A binder for this site on an archaeal CTP synthetase faces a mixed chemical problem. Hydrophobic side chains and an exposed strand edge lie among charged groups, mostly acidic, so any partner must cover nonpolar surface without stranding polar atoms. The structures and outcomes described here all come from computation, and none has been checked by experiment.

The target sequence is: MADQLTAVVAGPDERGLGEELAALGVEIARIDGLVTAAKLEDAGIADADLFVLTDVEEATGIPIAKELNPDVRIVTYASRSLPEFVATVADLAVDPDLLDPATVAEELLADETDPDDETDPDDETDQ

The starting antibody Fv is: VH: QVQLVQSGAEVKKPGASVKVSCKASGYTFDYYPVHWVRQAPGQGLEWMGTIIFHFGITNYAQKFQGRVSMTRDTSTSTVYMELSSLRYEDTAVYYCARVENPGLVFNPKGPGKIEDYWGQGTLVTVSS VL: QSVLTQPASVSGSPGQSITISCTGTSSDVGDLDYVSWYQQHPGKAPKLMIYEDSNRASGVSSRFSGSKSGNTASLTISGLQAEDEADYYCFSRLPSSKYVFGGGTKLTVL

Computed backbone of the complex, before any changes:
């Protein structure tokens, strides 16, 4: 009934965010090691809804994924901050020590049904 | 701009409870952790716990397990810290703080914008 | 009693440099995670100076620098000024998502 969401998950994913997304019905493709354009293409990034990066040492994969799919949502689930060159490209950055993967997976699916996400840099200055 | 405003000073008897509020204006707390930190007179800073406003998820220092409760009200952008079974050594200034250091952000901001925001502090005096 | 040990006090003269250390003292801590440094003047709330070991917070003078090696973080203040006289705290995350402040260091500028 609902469209099947797809995610490409890169890195070790030690806390199991990929498994939690799969438990909610998301189709998962995984990338081991270096994140390259070829691996992203083979994983189906062009049609993916989510790119999940669990190793910030592979953060250069983020601009590559966006080049191949400008609409993909970028999520990092890693204990280190994003490098500055990609910080504004990520849609969500979560420290696994702060928020467990089940909660993150549920939040990601809720956001996929919210049509307002892409429209407003007009922040909540007085909300 | 961003301002955290805490409730006023309290005087309590041993064995009572106190509930301190911390209201954000200018921004919402969103997905940032909000820390509660206290400082007894002449002493250092002591971390009590954290609440993630959006989820209401809490994490307490072991010392306060069973005595502390942190909650939030999404409609008013307010977090609360309640400390029960008060003792004389609980006399302190209690601070709330929103930490923008990395962890949980939506739509991360550009470089050079890391700040913290602290409430003004709430003096809680435990006295007979 | 903190698992992060700081000297109780340090002092220096205007124009000198000083360093405040912060050392993890529990085997359960291992190498320190990211360390932040806070400055607190009497009667005021703390202010973030350094985050993620070595990055200055917004508006913080370049006279403040941070570093970390293994189990010890350091805050260095160069060109000491009278306004630097304050208490300084390190702050870090423990493995179980608990946070901890160091015991604090009182800096006196003579």

Antibody residues are marked HC (heavy chain) or LC (light chain) and numbered sequentially along each chain; unmarked residues belong to the target. Each step alters the incumbent, the best design so far, and is judged against it.

## Step 1: LC Ser96Arg

LC Ser96, in CDR-L3, makes no consistent contact with the target. The predicted outcome of replacing it with arginine is a loss of binding. The variant cannot be placed reliably, so contacts offer no explanation. A positive charge near Asp97 is apparently not enough, and the starting design stays.

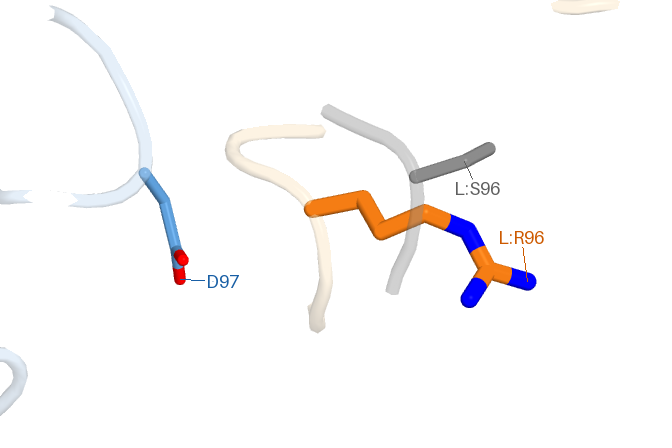
LC Ser96Arg is shown near Asp97, with the old side chain gray, the new one orange and target residues blue. In every panel, a dashed line is a polar contact in that particular model; the text follows the consensus of the predictions, so the two can differ.

## Step 2: HC Ile52Thr

HC Ile52, in CDR-H2, rests against Leu98 and Leu99. It seems from the modelling that the threonine variant binds much less strongly than the incumbent. Its position on the target is uncertain, but a smaller, more polar side chain probably covers the leucines poorly. Isoleucine is kept.

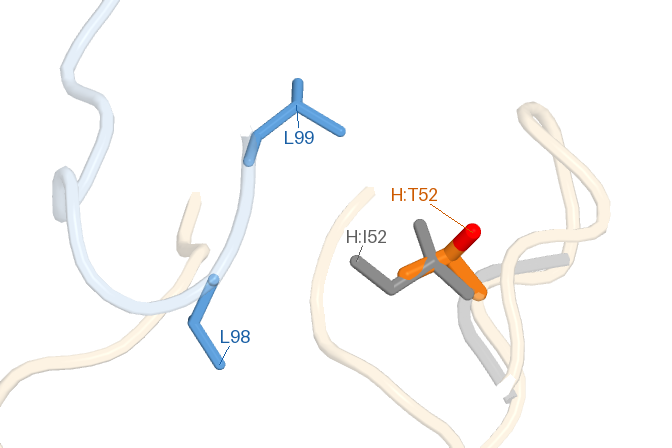
HC Ile52Thr is overlaid on the earlier design's pose, beside Leu98 and Leu99.

## Step 3: HC Ile57Val

HC Ile57, also in CDR-H2, only grazes Leu99 and Thr103. For the valine variant, the predicted strength of binding stays about the same. Valine settles against Leu99, suggesting that either branched hydrocarbon serves at this peripheral position. The change is not adopted.

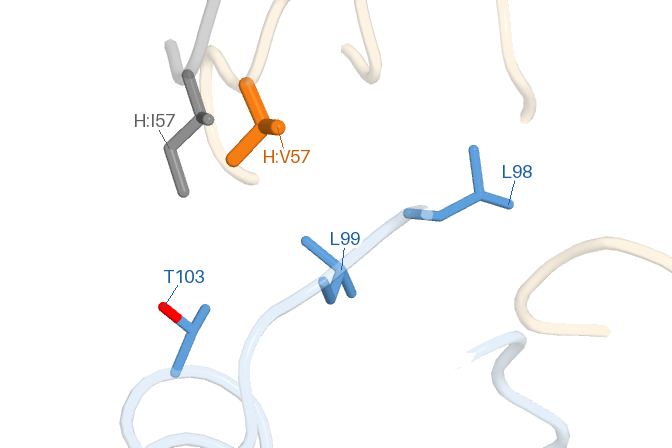
HC Ile57Val is shown with Leu98, Leu99 and Thr103.

## Step 4: HC Gly103Ser/Phe106Tyr

In CDR-H3, HC Gly103 forms a backbone hydrogen bond with Asp95, while HC Phe106 lies against Leu92 and Glu107. Incorporating serine and tyrosine is expected to reduce affinity. No dependable binding geometry emerges, and neither new hydroxyl can be blamed individually. Both changes are dropped.

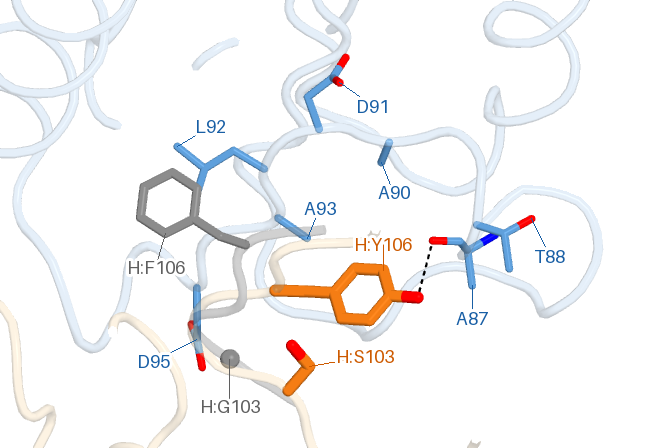
HC Gly103Ser/Phe106Tyr is shown with target residues including Asp91, Leu92, Ala93 and Asp95.

## Step 5: HC Leu104Glu

HC Leu104, in CDR-H3, nestles against Val94 and Leu99. The glutamate mutant looks like a step backward in predicted binding. Its placement is unresolved, but a carboxylate would be costly to bury among hydrocarbons, especially on an acidic surface. Leucine stays.

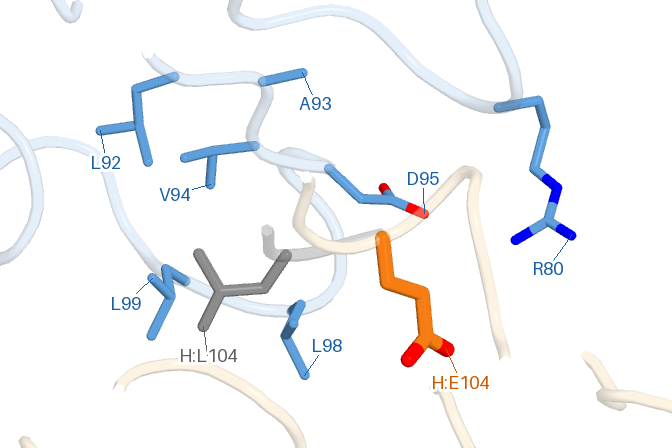
HC Leu104Glu is shown among target residues including Val94, Asp95, Leu98 and Leu99.

## Step 6: HC Gly103Arg/Phe106Pro

Here arginine replaces HC Gly103, the backbone partner of Asp95, and proline replaces HC Phe106, which touches Leu92 and Glu107. The computed outcome is a gain in binding, and this variant becomes the incumbent.

HC Arg103 keeps the backbone bond, adds a salt bridge to Asp95, and lies along Arg80 and Ser81. HC Pro106 merely brushes Asp91 and Leu92. The antibody also shifts, so that LC Asp33 pairs with Arg80 and LC Tyr34 hydrogen-bonds to the Ser79 backbone. The new charge pairs plausibly help, although the contributions of the two changes cannot be separated.

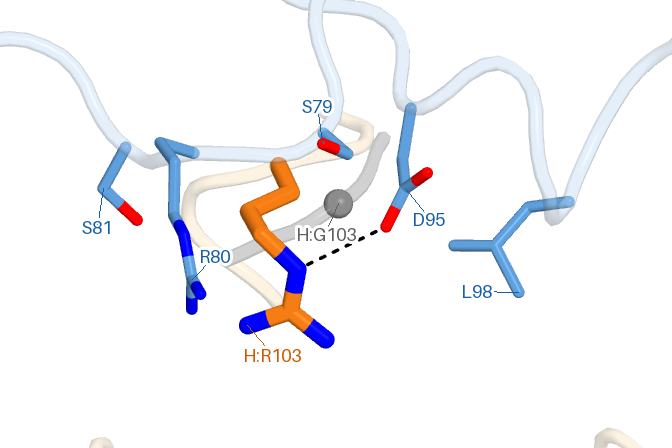
HC Gly103Arg is shown with Ser79, Arg80, Ser81, Asp95 and Leu98.

## Step 7: HC Pro108Leu/LC Arg93Leu

HC Pro108, in CDR-H3, sits against Ala90, Asp91 and Ala93. LC Arg93, in CDR-L3, forms salt bridges with Asp95 and Asp97. The double leucine variant appears to bind far less strongly in the model, and is discarded. It has no trustworthy docked position. Leucine can neither balance the aspartates nor constrain a loop as proline does, so either change could be responsible.

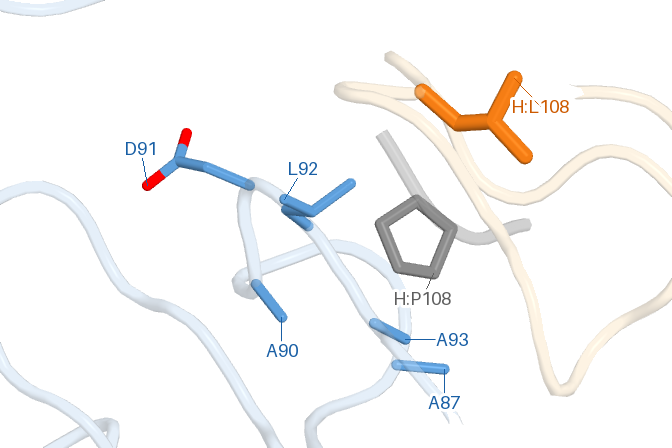
HC Pro108Leu is overlaid on the earlier design's pose, near Ala87, Ala90, Asp91 and Ala93.

## Step 8: HC Pro108Leu/Pro111Gly

The same change at HC Pro108, beside Ala90, now accompanies glycine in place of HC Pro111, which rests on Glu84. For this variant, predicted binding strength shrinks sharply, and the incumbent stands. The complex is again poorly defined. Removing both prolines may loosen CDR-H3. HC Pro108Leu is common to this loss and the previous one, which makes it suspect, but it is never tried alone.

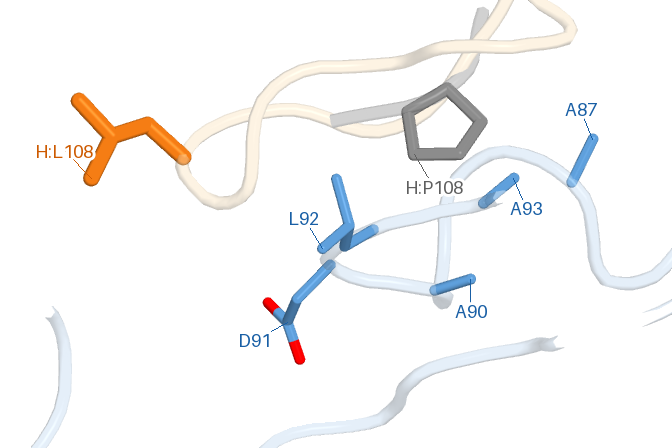
HC Pro108Leu is superimposed on the earlier design's pose, with Ala87 and Ala90 through Ala93.

## Step 9: HC Leu104Phe

In the incumbent, HC Leu104 contacts Val94, Leu98 and Leu99. Incorporating phenylalanine is predicted to reduce affinity greatly, so leucine remains. The model finds no convincing arrangement for this variant. Taken with the glutamate result, this suggests that the position needs the right shape as well as hydrophobicity, and that a rigid aromatic ring fits badly.

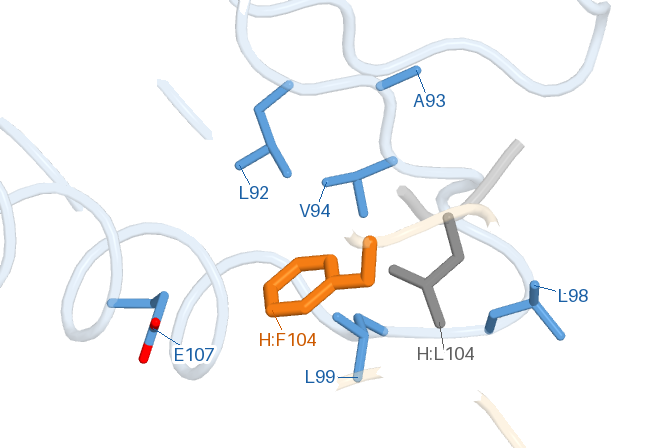
HC Leu104Phe is overlaid on the earlier design's pose, near Val94, Leu98 and Leu99.

## Step 10: HC His54Arg/Val105Ser

HC His54, in CDR-H2, hydrogen-bonds to Glu107, and HC Val105 pairs its backbone with that of Ala93. The arginine/serine mutant looks like a large improvement in predicted binding and becomes the incumbent.

HC Arg54 lies against Glu107 and forms a salt bridge with it. HC Ser105 preserves the backbone bond, while LC Tyr34 loses its bond to Ser79. Arginine is longer than histidine and more reliably charged, making the salt bridge an attractive explanation, but serine may share the credit.

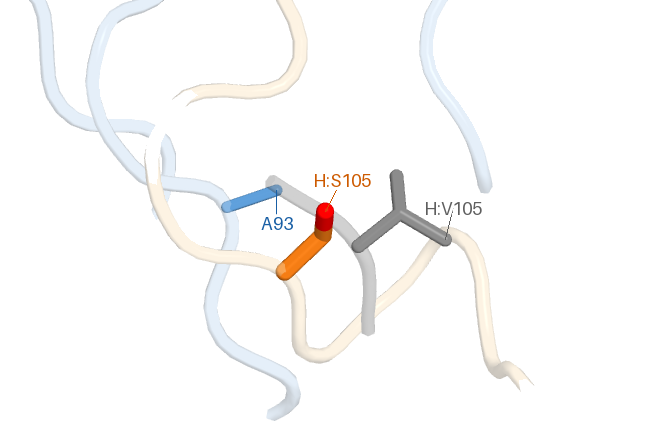
HC Val105Ser is shown opposite Ala93.

## Step 11: HC Pro106Leu

HC Pro106 makes only glancing contact with Asp91 and Leu92. The predicted outcome of substituting leucine is a gain in binding, and the change is carried forward. Leucine touches the same residues lightly and just reaches Glu118, which hardly explains the gain. Releasing proline's backbone constraint may help this stretch align with the target strand.

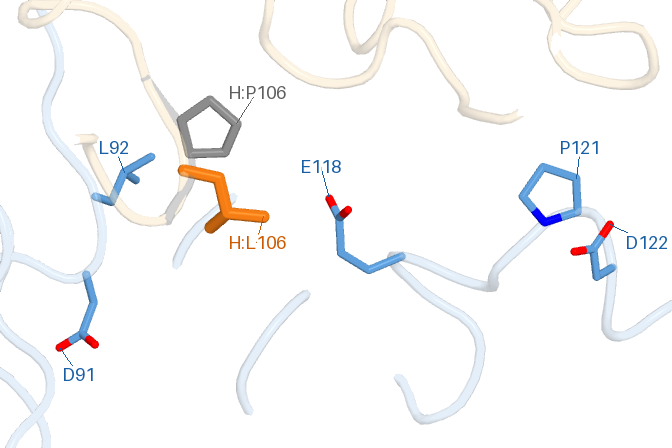
HC Pro106Leu is shown with Asp91, Leu92, Glu118, Pro121 and Asp122.

## Step 12: HC Ser105Thr/LC Asp33Asn

HC Ser105 bonds through its backbone to Ala93, and LC Asp33, in CDR-L1, forms a salt bridge with Arg80. It seems that the threonine/asparagine variant binds much less strongly in the model, so it is set aside.

HC Thr105 retains the backbone bond, and neighboring residues gain others with Ala93 and Val94. However, LC Asn33 makes no lasting contact, HC Pro111 leaves Glu84, and LC Tyr34 loses its bond to the Ser81 backbone. Neutralizing the partner of Arg80 is a likely cause, although threonine may contribute.

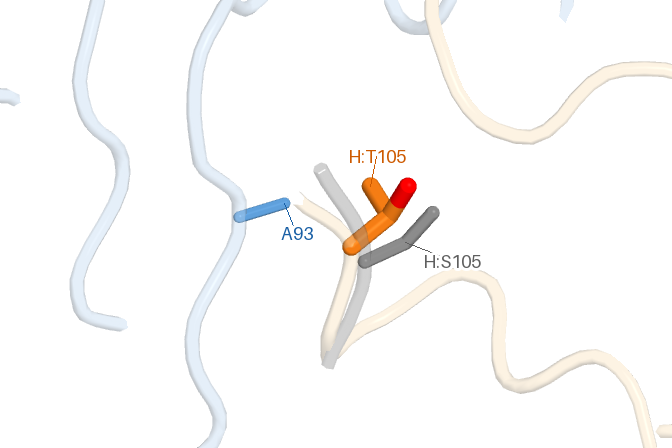
HC Ser105Thr is shown opposite Ala93.

## Step 13: LC Tyr34Arg/Ser96Arg

LC Tyr34, in CDR-L1, lies against Arg80 and hydrogen-bonds to it and to the Ser81 backbone. LC Ser96 has no regular partner. With arginine at both positions, computed binding strength shrinks markedly, and neither change is kept.

LC Arg34 reaches Asp95 and the Ser79 backbone, while LC Arg96 finds no stable contact. The antibody shifts, breaking the salt bridge between LC Asp33 and Arg80, the backbone bond between HC Asn107 and Asp91, and the contact of HC Tyr31 with Leu92. The new salt bridge apparently cannot repay these losses.

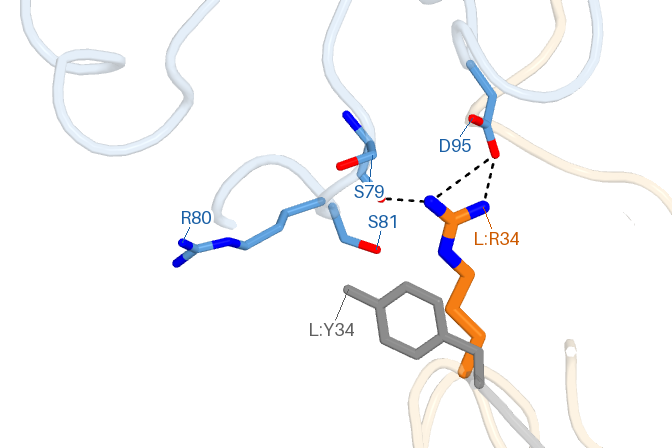
LC Tyr34Arg is shown with Ser79, Arg80, Ser81 and Asp95.

## Step 14: HC Gly110Pro/LC Ser96Arg

HC Gly110, in CDR-H3, skims Thr88, and LC Ser96 remains unpartnered. Incorporating proline and arginine, respectively, is expected to reduce affinity greatly, and the incumbent holds.

HC Pro110 presses against Thr88, but LC Arg96 again stays unengaged. Despite small gains elsewhere, HC Tyr31 loses its packing against Leu92 and Glu107, and HC Ile52 parts from Leu99. Proline may distort the loop, though the arginine was already unfavorable alone.

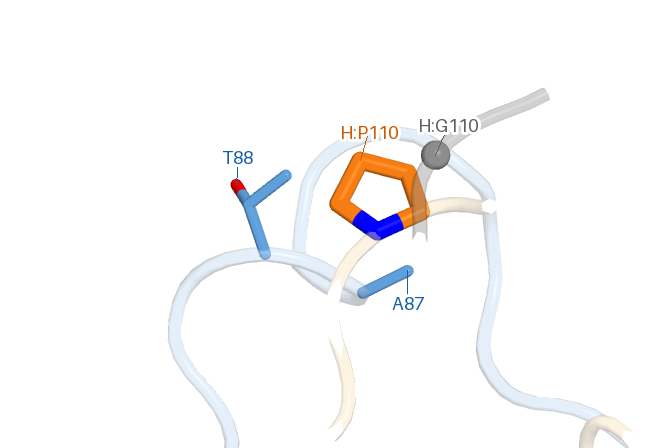
HC Gly110Pro is shown beside Ala87 and Thr88.

## What the predictions favor

The best design comes from step 11 and carries HC His54Arg/Gly103Arg/Val105Ser/Phe106Leu. It is predicted to bind far better than the starting antibody, with a confidently modelled interface.

Its sequence is: VH: QVQLVQSGAEVKKPGASVKVSCKASGYTFDYYPVHWVRQAPGQGLEWMGTIIFRFGITNYAQKFQGRVSMTRDTSTSTVYMELSSLRYEDTAVYYCARVENPRLSLNPKGPGKIEDYWGQGTLVTVSS VL: QSVLTQPASVSGSPGQSITISCTGTSSDVGDLDYVSWYQQHPGKAPKLMIYEDSNRASGVSSRFSGSKSGNTASLTISGLQAEDEADYYCFSRLPSSKYVFGGGTKLTVL

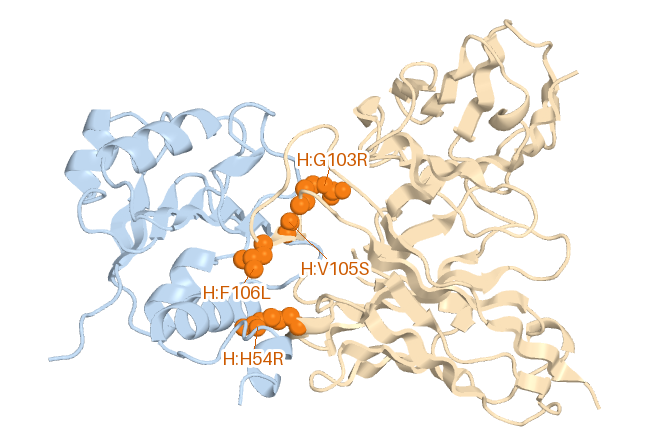
The final complex is shown with the target pale blue, the binder pale orange and side chains that differ from the start as orange spheres.

The predictions favor a CDR-H3 that runs along the target strand, with the backbones of HC Arg103, Ser105 and Asn107 bonding to Asp95, Ala93 and Asp91. Leucine is preferred to proline at HC 106, while the prolines at HC 108 and 111 seem worth keeping. The patch formed by Val94, Leu98 and Leu99 suits aliphatic side chains at HC 52 and 104, with HC Phe55 alongside.

Around this core, the favored charges have specific partners: HC Arg54 with Glu107, HC Arg103 with Asp95, LC Arg93 with Asp95 and Asp97, and LC Asp33 with Arg80, supported by LC Tyr34. Several of these assignments rest on paired changes and remain inferences. The predictions argue against threonine at HC 52, charge or aromatic bulk at HC 104, and adding arginine at LC 96 simply because the target is acidic.